# A Nanobody on a RelA/SpoT Domain: Reading an Interface Through Its Substitutions

## The two chains and the site

The target is a bacterial RelA/SpoT domain-containing protein, possibly one domain of a longer chain. The binder is a nanobody, a single antibody domain that reaches its target mainly through three loops, CDR1, CDR2 and CDR3. Binder residues are numbered sequentially along the chain shown, not by an antibody scheme.

Target sequence: MMSLREQYEDRYANNLVPAANALEAVINNYLKPFVRVDRVSARAKSVDRFIKKSNKLEGKKKKYTDPLNQIQDQIGARIITYYLSDVKRIEEKILPYFQPIEEKAVVPESNWEFGYFGKHFIMALPNEIIYSASDRDNLPEFFELQIKTLFQHAWAEAEHDLAYKPELGELDGGEMRKLAFTAAQAWGADEIFNELFLKKAAEGEK

Starting nanobody: QVQLQESGGGLVQAGGSLRLSCAASGSDIDDLFAGWYRQAPGKQREFVAISRKKKIYYAGSVKGRFTISRDNAKNTVYLQMNSLEPEDTAVYYCNVQTPNGNYWGQGTQVTVSA

Both the structures and the verdicts on binding below are computed; none has been measured.

The site combines greasy and charged surface. One stretch of the target, Leu95 to Ile101, offers Pro96, Tyr97 and Phe98 beside the polar Gln99. A second, Ala124 to Ile130, includes Asn127 and Glu128. A third carries Arg136, Asp137 and Glu141 and leads into Phe142. In the starting model, the binder's Phe33 (CDR1) lies against Ala124 and Glu141. Its Arg52 and Lys55 (CDR2) form salt bridges with Glu141, while Tyr57 covers Phe142. In CDR3, Asn95 and Gln97 engage Gln99, and Gln97 also reaches Asn127.

## CDR1 facing Glu141 and Asn127

Trial 1 is F33R, in CDR1. The substitution is predicted to bind more tightly than the incumbent, here the starting design. Phe33 only rests against Ala124 and Glu141. Arg33 forms a salt bridge with Glu141, and its side chain hydrogen-bonds to Asn127 and to the backbone of Leu125 and Glu141. A likely reason is that a positive charge suits a place beside an acidic residue better than a neutral ring does. F33R is carried forward.

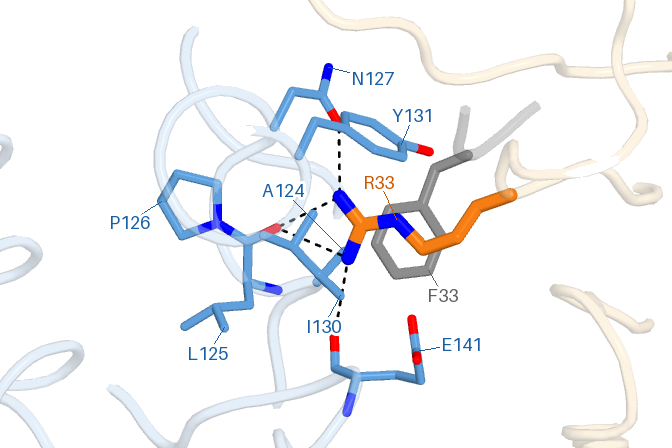
F33R, with the old side chain in gray, the new one in orange and target residues, including Leu125, Asn127 and Glu141, in blue. These views use one predicted model apiece and draw its polar contacts as dashes; the text counts only contacts that most of the models share.

Trial 2 is A34V, next door in CDR1. The prediction is weaker binding than the incumbent. Neither Ala34 nor Val34 makes a steady contact with the target. Nearby, Arg33 loses its hydrogen bond to Asn127, while Arg52 gains packing against Ile130. These mixed changes do not clearly explain the result. Ala34 stays.

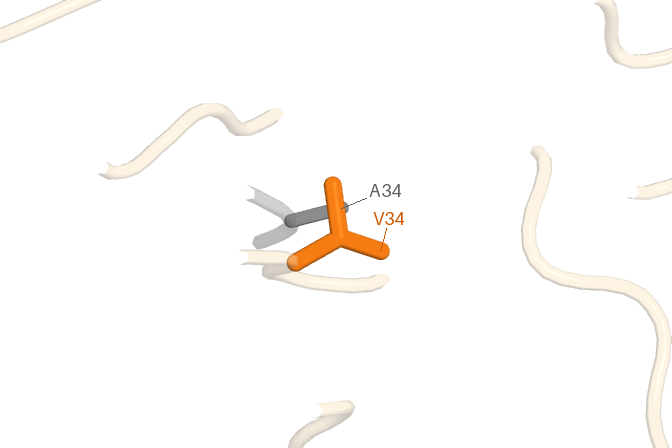
A34V in CDR1, with no target residue close enough to be drawn.

Trial 3 pairs L32F in CDR1 with G101Q in CDR3. The model expects the pair to reduce binding relative to the incumbent. Phe32 lies against the target's Tyr131 just as Leu32 does, and residue 101 only grazes Asn127 before and after. The contacts therefore offer no explanation, and the two substitutions cannot be told apart. Neither is kept.

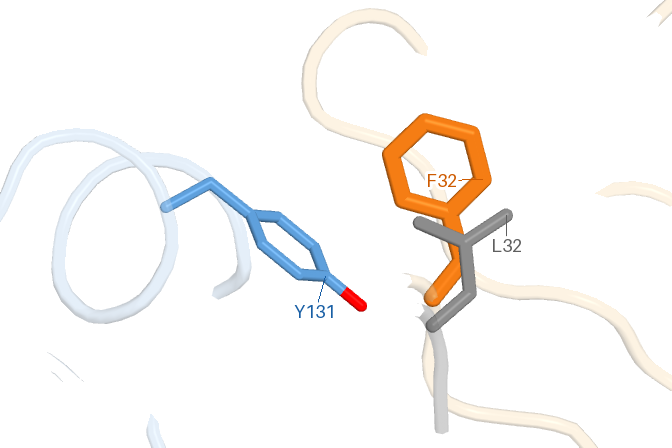
L32F, shown beside Tyr131 of the target.

## Charges around Arg136, Asp137 and Glu141

Trial 4 joins two CDR2 substitutions, R52N/Y57W. Together they are probably looser than the incumbent, by prediction. Arg52 holds salt bridges with Asp137 and Glu141, although it also sits near the like-charged Arg136. Asn52 keeps only a hydrogen bond to Glu141. Trp57 still covers Glu141 and Phe142 but lacks Tyr57's hydrogen bond to the backbone of Asn69. Lys54 gains a salt bridge with Asp137, which evidently does not make up the difference. Losing a positive charge among acidic residues may contribute, but the pair does not show which substitution matters more. The incumbent stands.

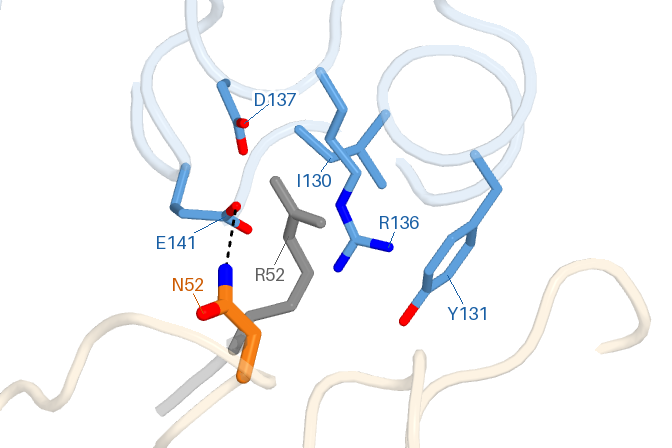
R52N, with Arg136, Asp137 and Glu141 among the target residues drawn.

Trial 5 is D31H, in CDR1. Predicted binding is about the same as the incumbent's. Asp31 forms a salt bridge with Arg136 but lies close to Asp137, which carries the same negative charge. His31 gives up both relationships and only brushes Tyr131. The attraction and the repulsion may roughly cancel, so that little is lost with them. Asp31 is retained.

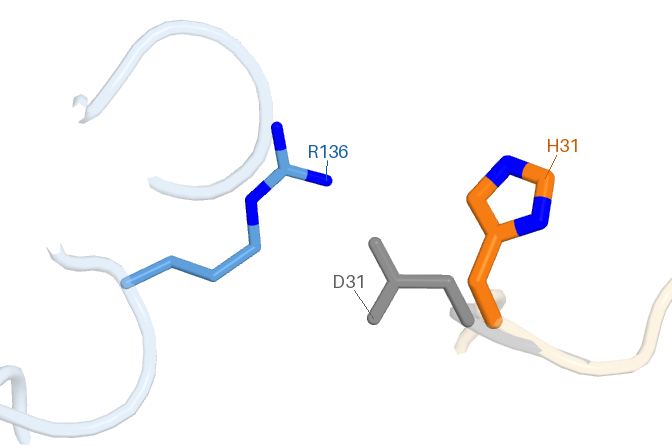
D31H, shown beside Arg136 of the target.

## CDR3 along Pro96 to Gln99

Trial 6 makes two CDR3 substitutions, P99K/N102L. The pair is predicted to strengthen binding over the incumbent. The binder shifts on the target, so contacts change beyond the two sites. Asn102 touches Gln99 and hydrogen-bonds to Asn127; Leu102 instead lies across Tyr97, Phe98 and Gln99. Lys99 makes only light contact with Glu128 and Tyr131, where Pro99 had rested on Tyr131. Asp31 loses its salt bridge with Arg136. A greasy side chain plausibly suits the aromatic surface at 97 and 98, but the gain belongs to the pair. Both substitutions are carried forward.

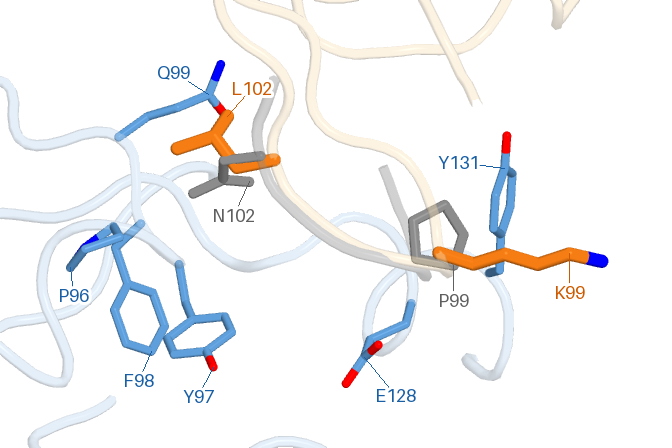
P99K/N102L, with the old binder laid onto the new pose and Tyr97, Phe98, Gln99 and Glu128 among the target residues.

Trial 7 returns to CDR1 with R33K/A34K. The model sees no real difference from the incumbent. Lys33 keeps the salt bridge with Glu141 and the hydrogen bond to the backbone of Leu125, though it loses Arg33's hydrogen bond to Asn127. Lys34, like Ala34, makes only slight contact with Gln99. The likely common thread is the positive charge retained at position 33. The incumbent keeps Arg33 and Ala34.

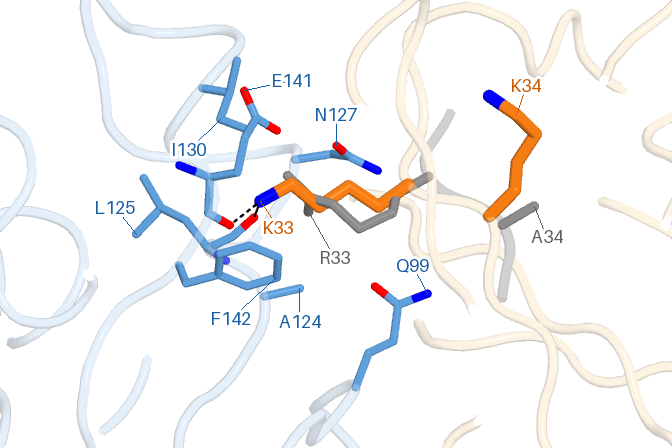
R33K/A34K, with Gln99, Leu125, Asn127 and Glu141 among the target residues.

Trial 8 is T98E, in CDR3. The forecast is binding on a par with the incumbent. Thr98 has no steady contact with the target, and Glu98 merely grazes Asn127. A side chain so little engaged would be expected to matter little, even when it gains a charge. Thr98 stays.

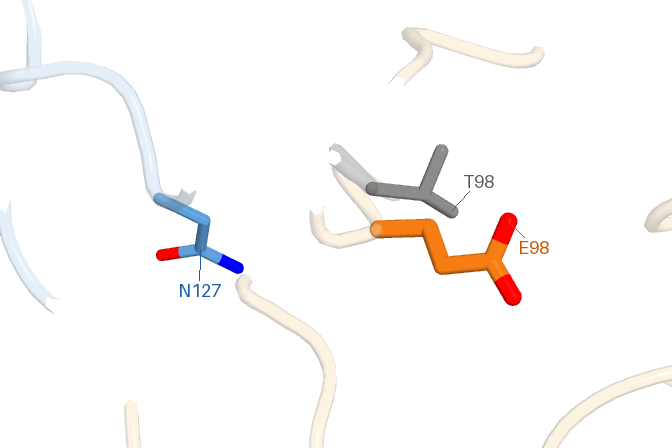
T98E, shown beside Asn127 of the target.

Trial 9 changes two CDR3 residues, Q97Y/L102E. The pair is predicted to weaken binding severely against the incumbent. Gln97 hydrogen-bonds to the backbone of Tyr97 and Asn127 and rests on Pro126; Tyr97 of the binder keeps packing only against Asn127. Glu102 replaces Leu102's broad contact with Tyr97, Phe98 and Gln99 of the target by a hydrogen bond to Gln99. The pose shifts too. A charged side chain is probably a poor match for that greasy surface, but the share owed to each substitution is unknown. Gln97 and Leu102 remain.

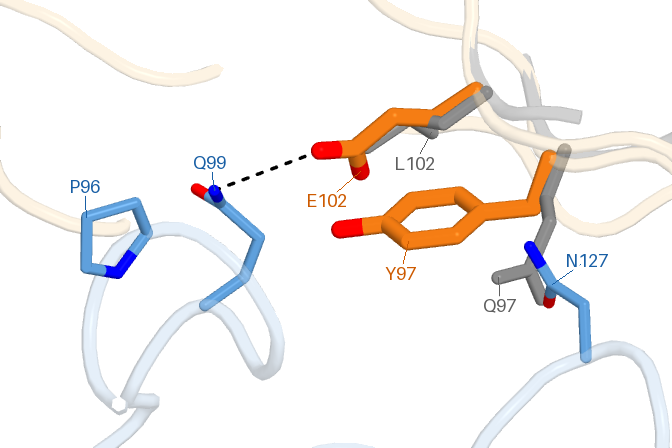
Q97Y/L102E, with the old binder laid onto the new pose and Pro96, Gln99 and Asn127 of the target.

## Residue 34 beside Gln99

Trial 10 is A34V, the CDR1 substitution of trial 2, now made in the shifted pose. Here it is probably tighter than the incumbent, according to the prediction. Residue 34 itself still makes only slight contact with Gln99. Elsewhere, Gln97 gains packing on Gln99 and a hydrogen bond to Glu128, and the backbone of Leu102 pairs with that of Pro96. Against this, Arg33 loses its hydrogen bond to Asn127. The effect may be indirect and depend on the surrounding design; the contacts do not settle it. A34V is carried forward.

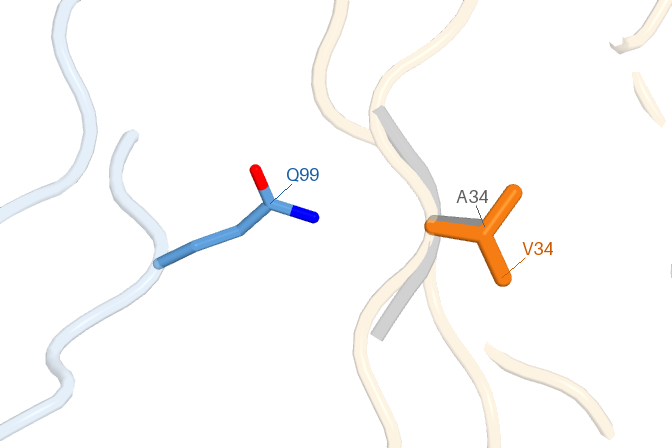
A34V in the shifted pose, with Gln99 of the target.

## CDR2 over Gln99 and Phe142

Trial 11 combines I50Y/Y57D in CDR2. Binding is predicted to be much weaker than the incumbent's. Tyr50 gains contact with Ile101, Ala124 and Glu141 but gives up Ile50's packing on Gln99. Asp57 only skims Ile101 and Phe142, where Tyr57 covers Glu141 and Phe142. The pose shifts, and Lys55 loses its salt bridge with Glu141. More contacts at one residue evidently do not rescue the whole. The incumbent is unchanged.

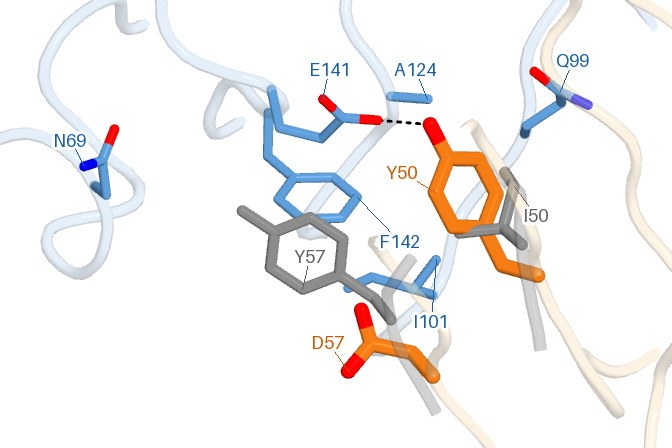
I50Y/Y57D, with Gln99, Ile101, Glu141 and Phe142 among the target residues.

Trial 12 tests Y57D alone. It is expected to bind less well than the incumbent, though the predicted loss is smaller than for the preceding pair. Asp57 still touches Phe142 but no longer packs on Glu141. Replacing an aromatic ring with a negative charge near an acidic residue is a plausible cause. Since Y57D alone costs less, I50Y probably adds to the pair's penalty. Tyr57 stays.

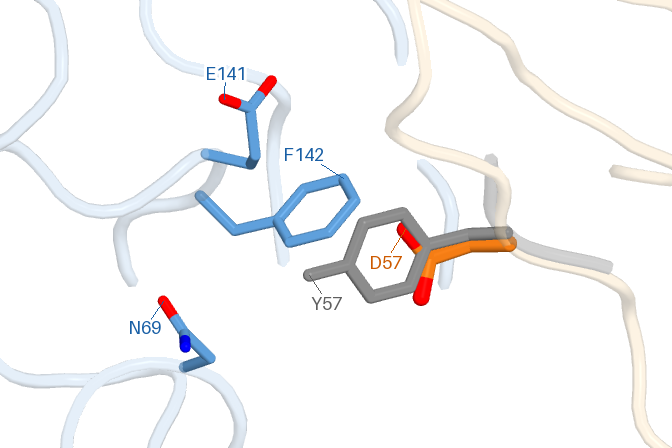
Y57D, with Asn69, Glu141 and Phe142 of the target.

Trial 13 is I50P, by itself. The prediction is a large loss of binding against the incumbent. Ile50 bridges Gln99 and Phe142; Pro50 keeps only Phe142. Losing the greasy contact with Gln99 may contribute, and proline's rigidity may also disturb the loop. Ile50 is retained.

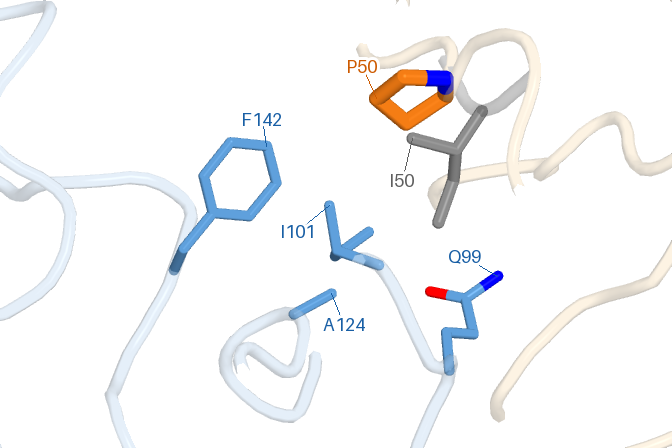
I50P, with Gln99, Ile101, Ala124 and Phe142 of the target.

## The polar and charged anchors

Trial 14 is Q97N, in CDR3. It is probably indistinguishable from the incumbent, as modelled. Asn97 keeps its place on Pro126 and its side chain's hydrogen bond to the backbone of Asn127, but loses the hydrogen bond to Glu128 and the packing on Gln99. Asn95 gains packing on Gln99. The shorter side chain carries the same amide group, which may be why little changes. Gln97 stays.

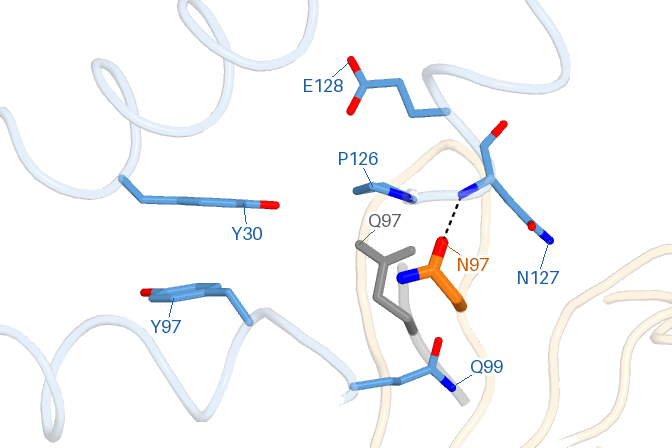
Q97N, with Gln99, Pro126, Asn127 and Glu128 among the target residues.

Trial 15 pairs K55L/Y57F in CDR2. The pair is predicted to bind far more weakly than the incumbent. Leu55 still rests on Glu141 but cannot form Lys55's salt bridge with it. Phe57 keeps Tyr57's contact with Phe142 and adds Ile101, while losing its packing on Glu141. The missing charge at position 55 is a reasonable suspect, but the pair leaves the blame shared. Neither substitution is kept.

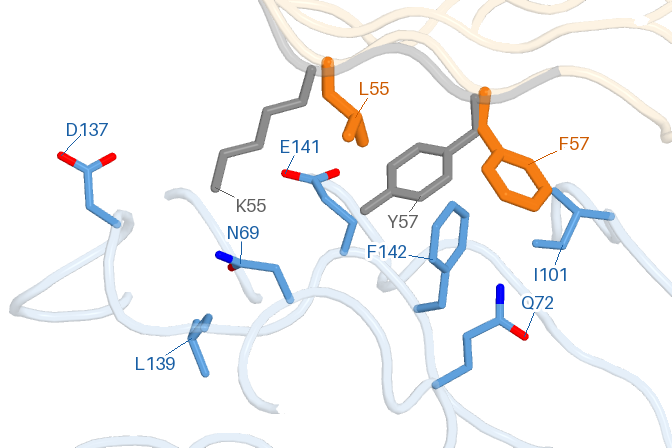
K55L/Y57F, with Asn69, Ile101, Glu141 and Phe142 among the target residues.

Trial 16 joins R33T in CDR1 with I50R in CDR2. Its predicted effect is a large drop in binding from the incumbent. Thr33 has no steady contact with the target, so Arg33's salt bridge with Glu141 and its hydrogen bonds disappear. Arg50 forms a salt bridge with Glu141 but gives up Ile50's packing on Gln99, and the pose shifts. Moving the positive charge from 33 to 50 does not appear to be an equal exchange, though the two effects are not separated. The incumbent stands.

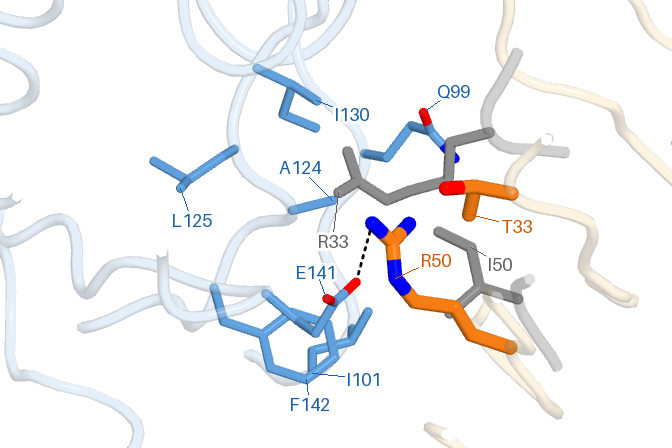
R33T/I50R, with Gln99, Leu125, Glu141 and Phe142 among the target residues.

## The final interface

The overall best is the incumbent from trial 10. It carries F33R, A34V, P99K and N102L, and is predicted to bind far better than the starting design.

Final nanobody: QVQLQESGGGLVQAGGSLRLSCAASGSDIDDLRVGWYRQAPGKQREFVAISRKKKIYYAGSVKGRFTISRDNAKNTVYLQMNSLEPEDTAVYYCNVQTKNGLYWGQGTQVTVSA

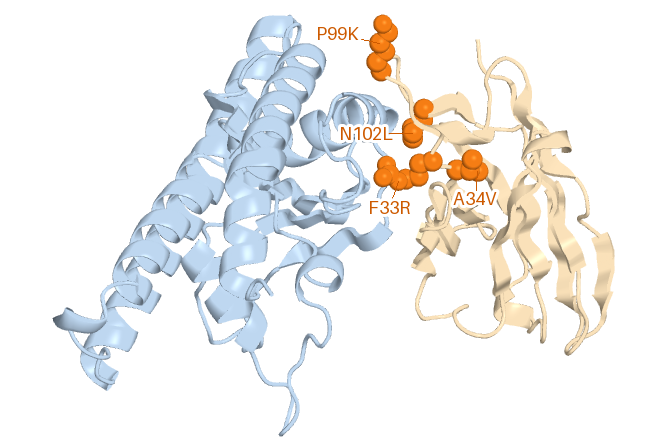
The whole final complex, with the target in pale blue, the binder in pale orange and the side chains that differ from the start as orange spheres.

## What this target wants from a binder

The predictions favor a positive charge at position 33, facing Glu141. Arginine improves on phenylalanine there, and lysine, tried alongside A34K, holds level. Arg52 and Lys55 also meet Glu141 and look worth keeping, although each was replaced only as part of a pair.

Position 50 favors isoleucine, set between Gln99 and Phe142. Proline alone is costly, and tyrosine and arginine do poorly in their pairs. Position 57 favors tyrosine over aspartate; whether tryptophan or phenylalanine could serve remains open, since each came with another change.

In CDR3, position 97 accepts either glutamine or asparagine near Asn127. Position 102 appears to suit leucine against Tyr97 and Phe98, though its gain arrived together with Lys99. Positions 31 and 98 look tolerant in the designs where they were tested. The value of valine at 34 depends on the rest of the design.

What to avoid, on these predictions, is negative charge near Glu141, loss of the basic residues that face it, and disruption of the greasy contact at position 50. A charged residue against Tyr97 and Phe98 also looks unwise, though that case is less certain.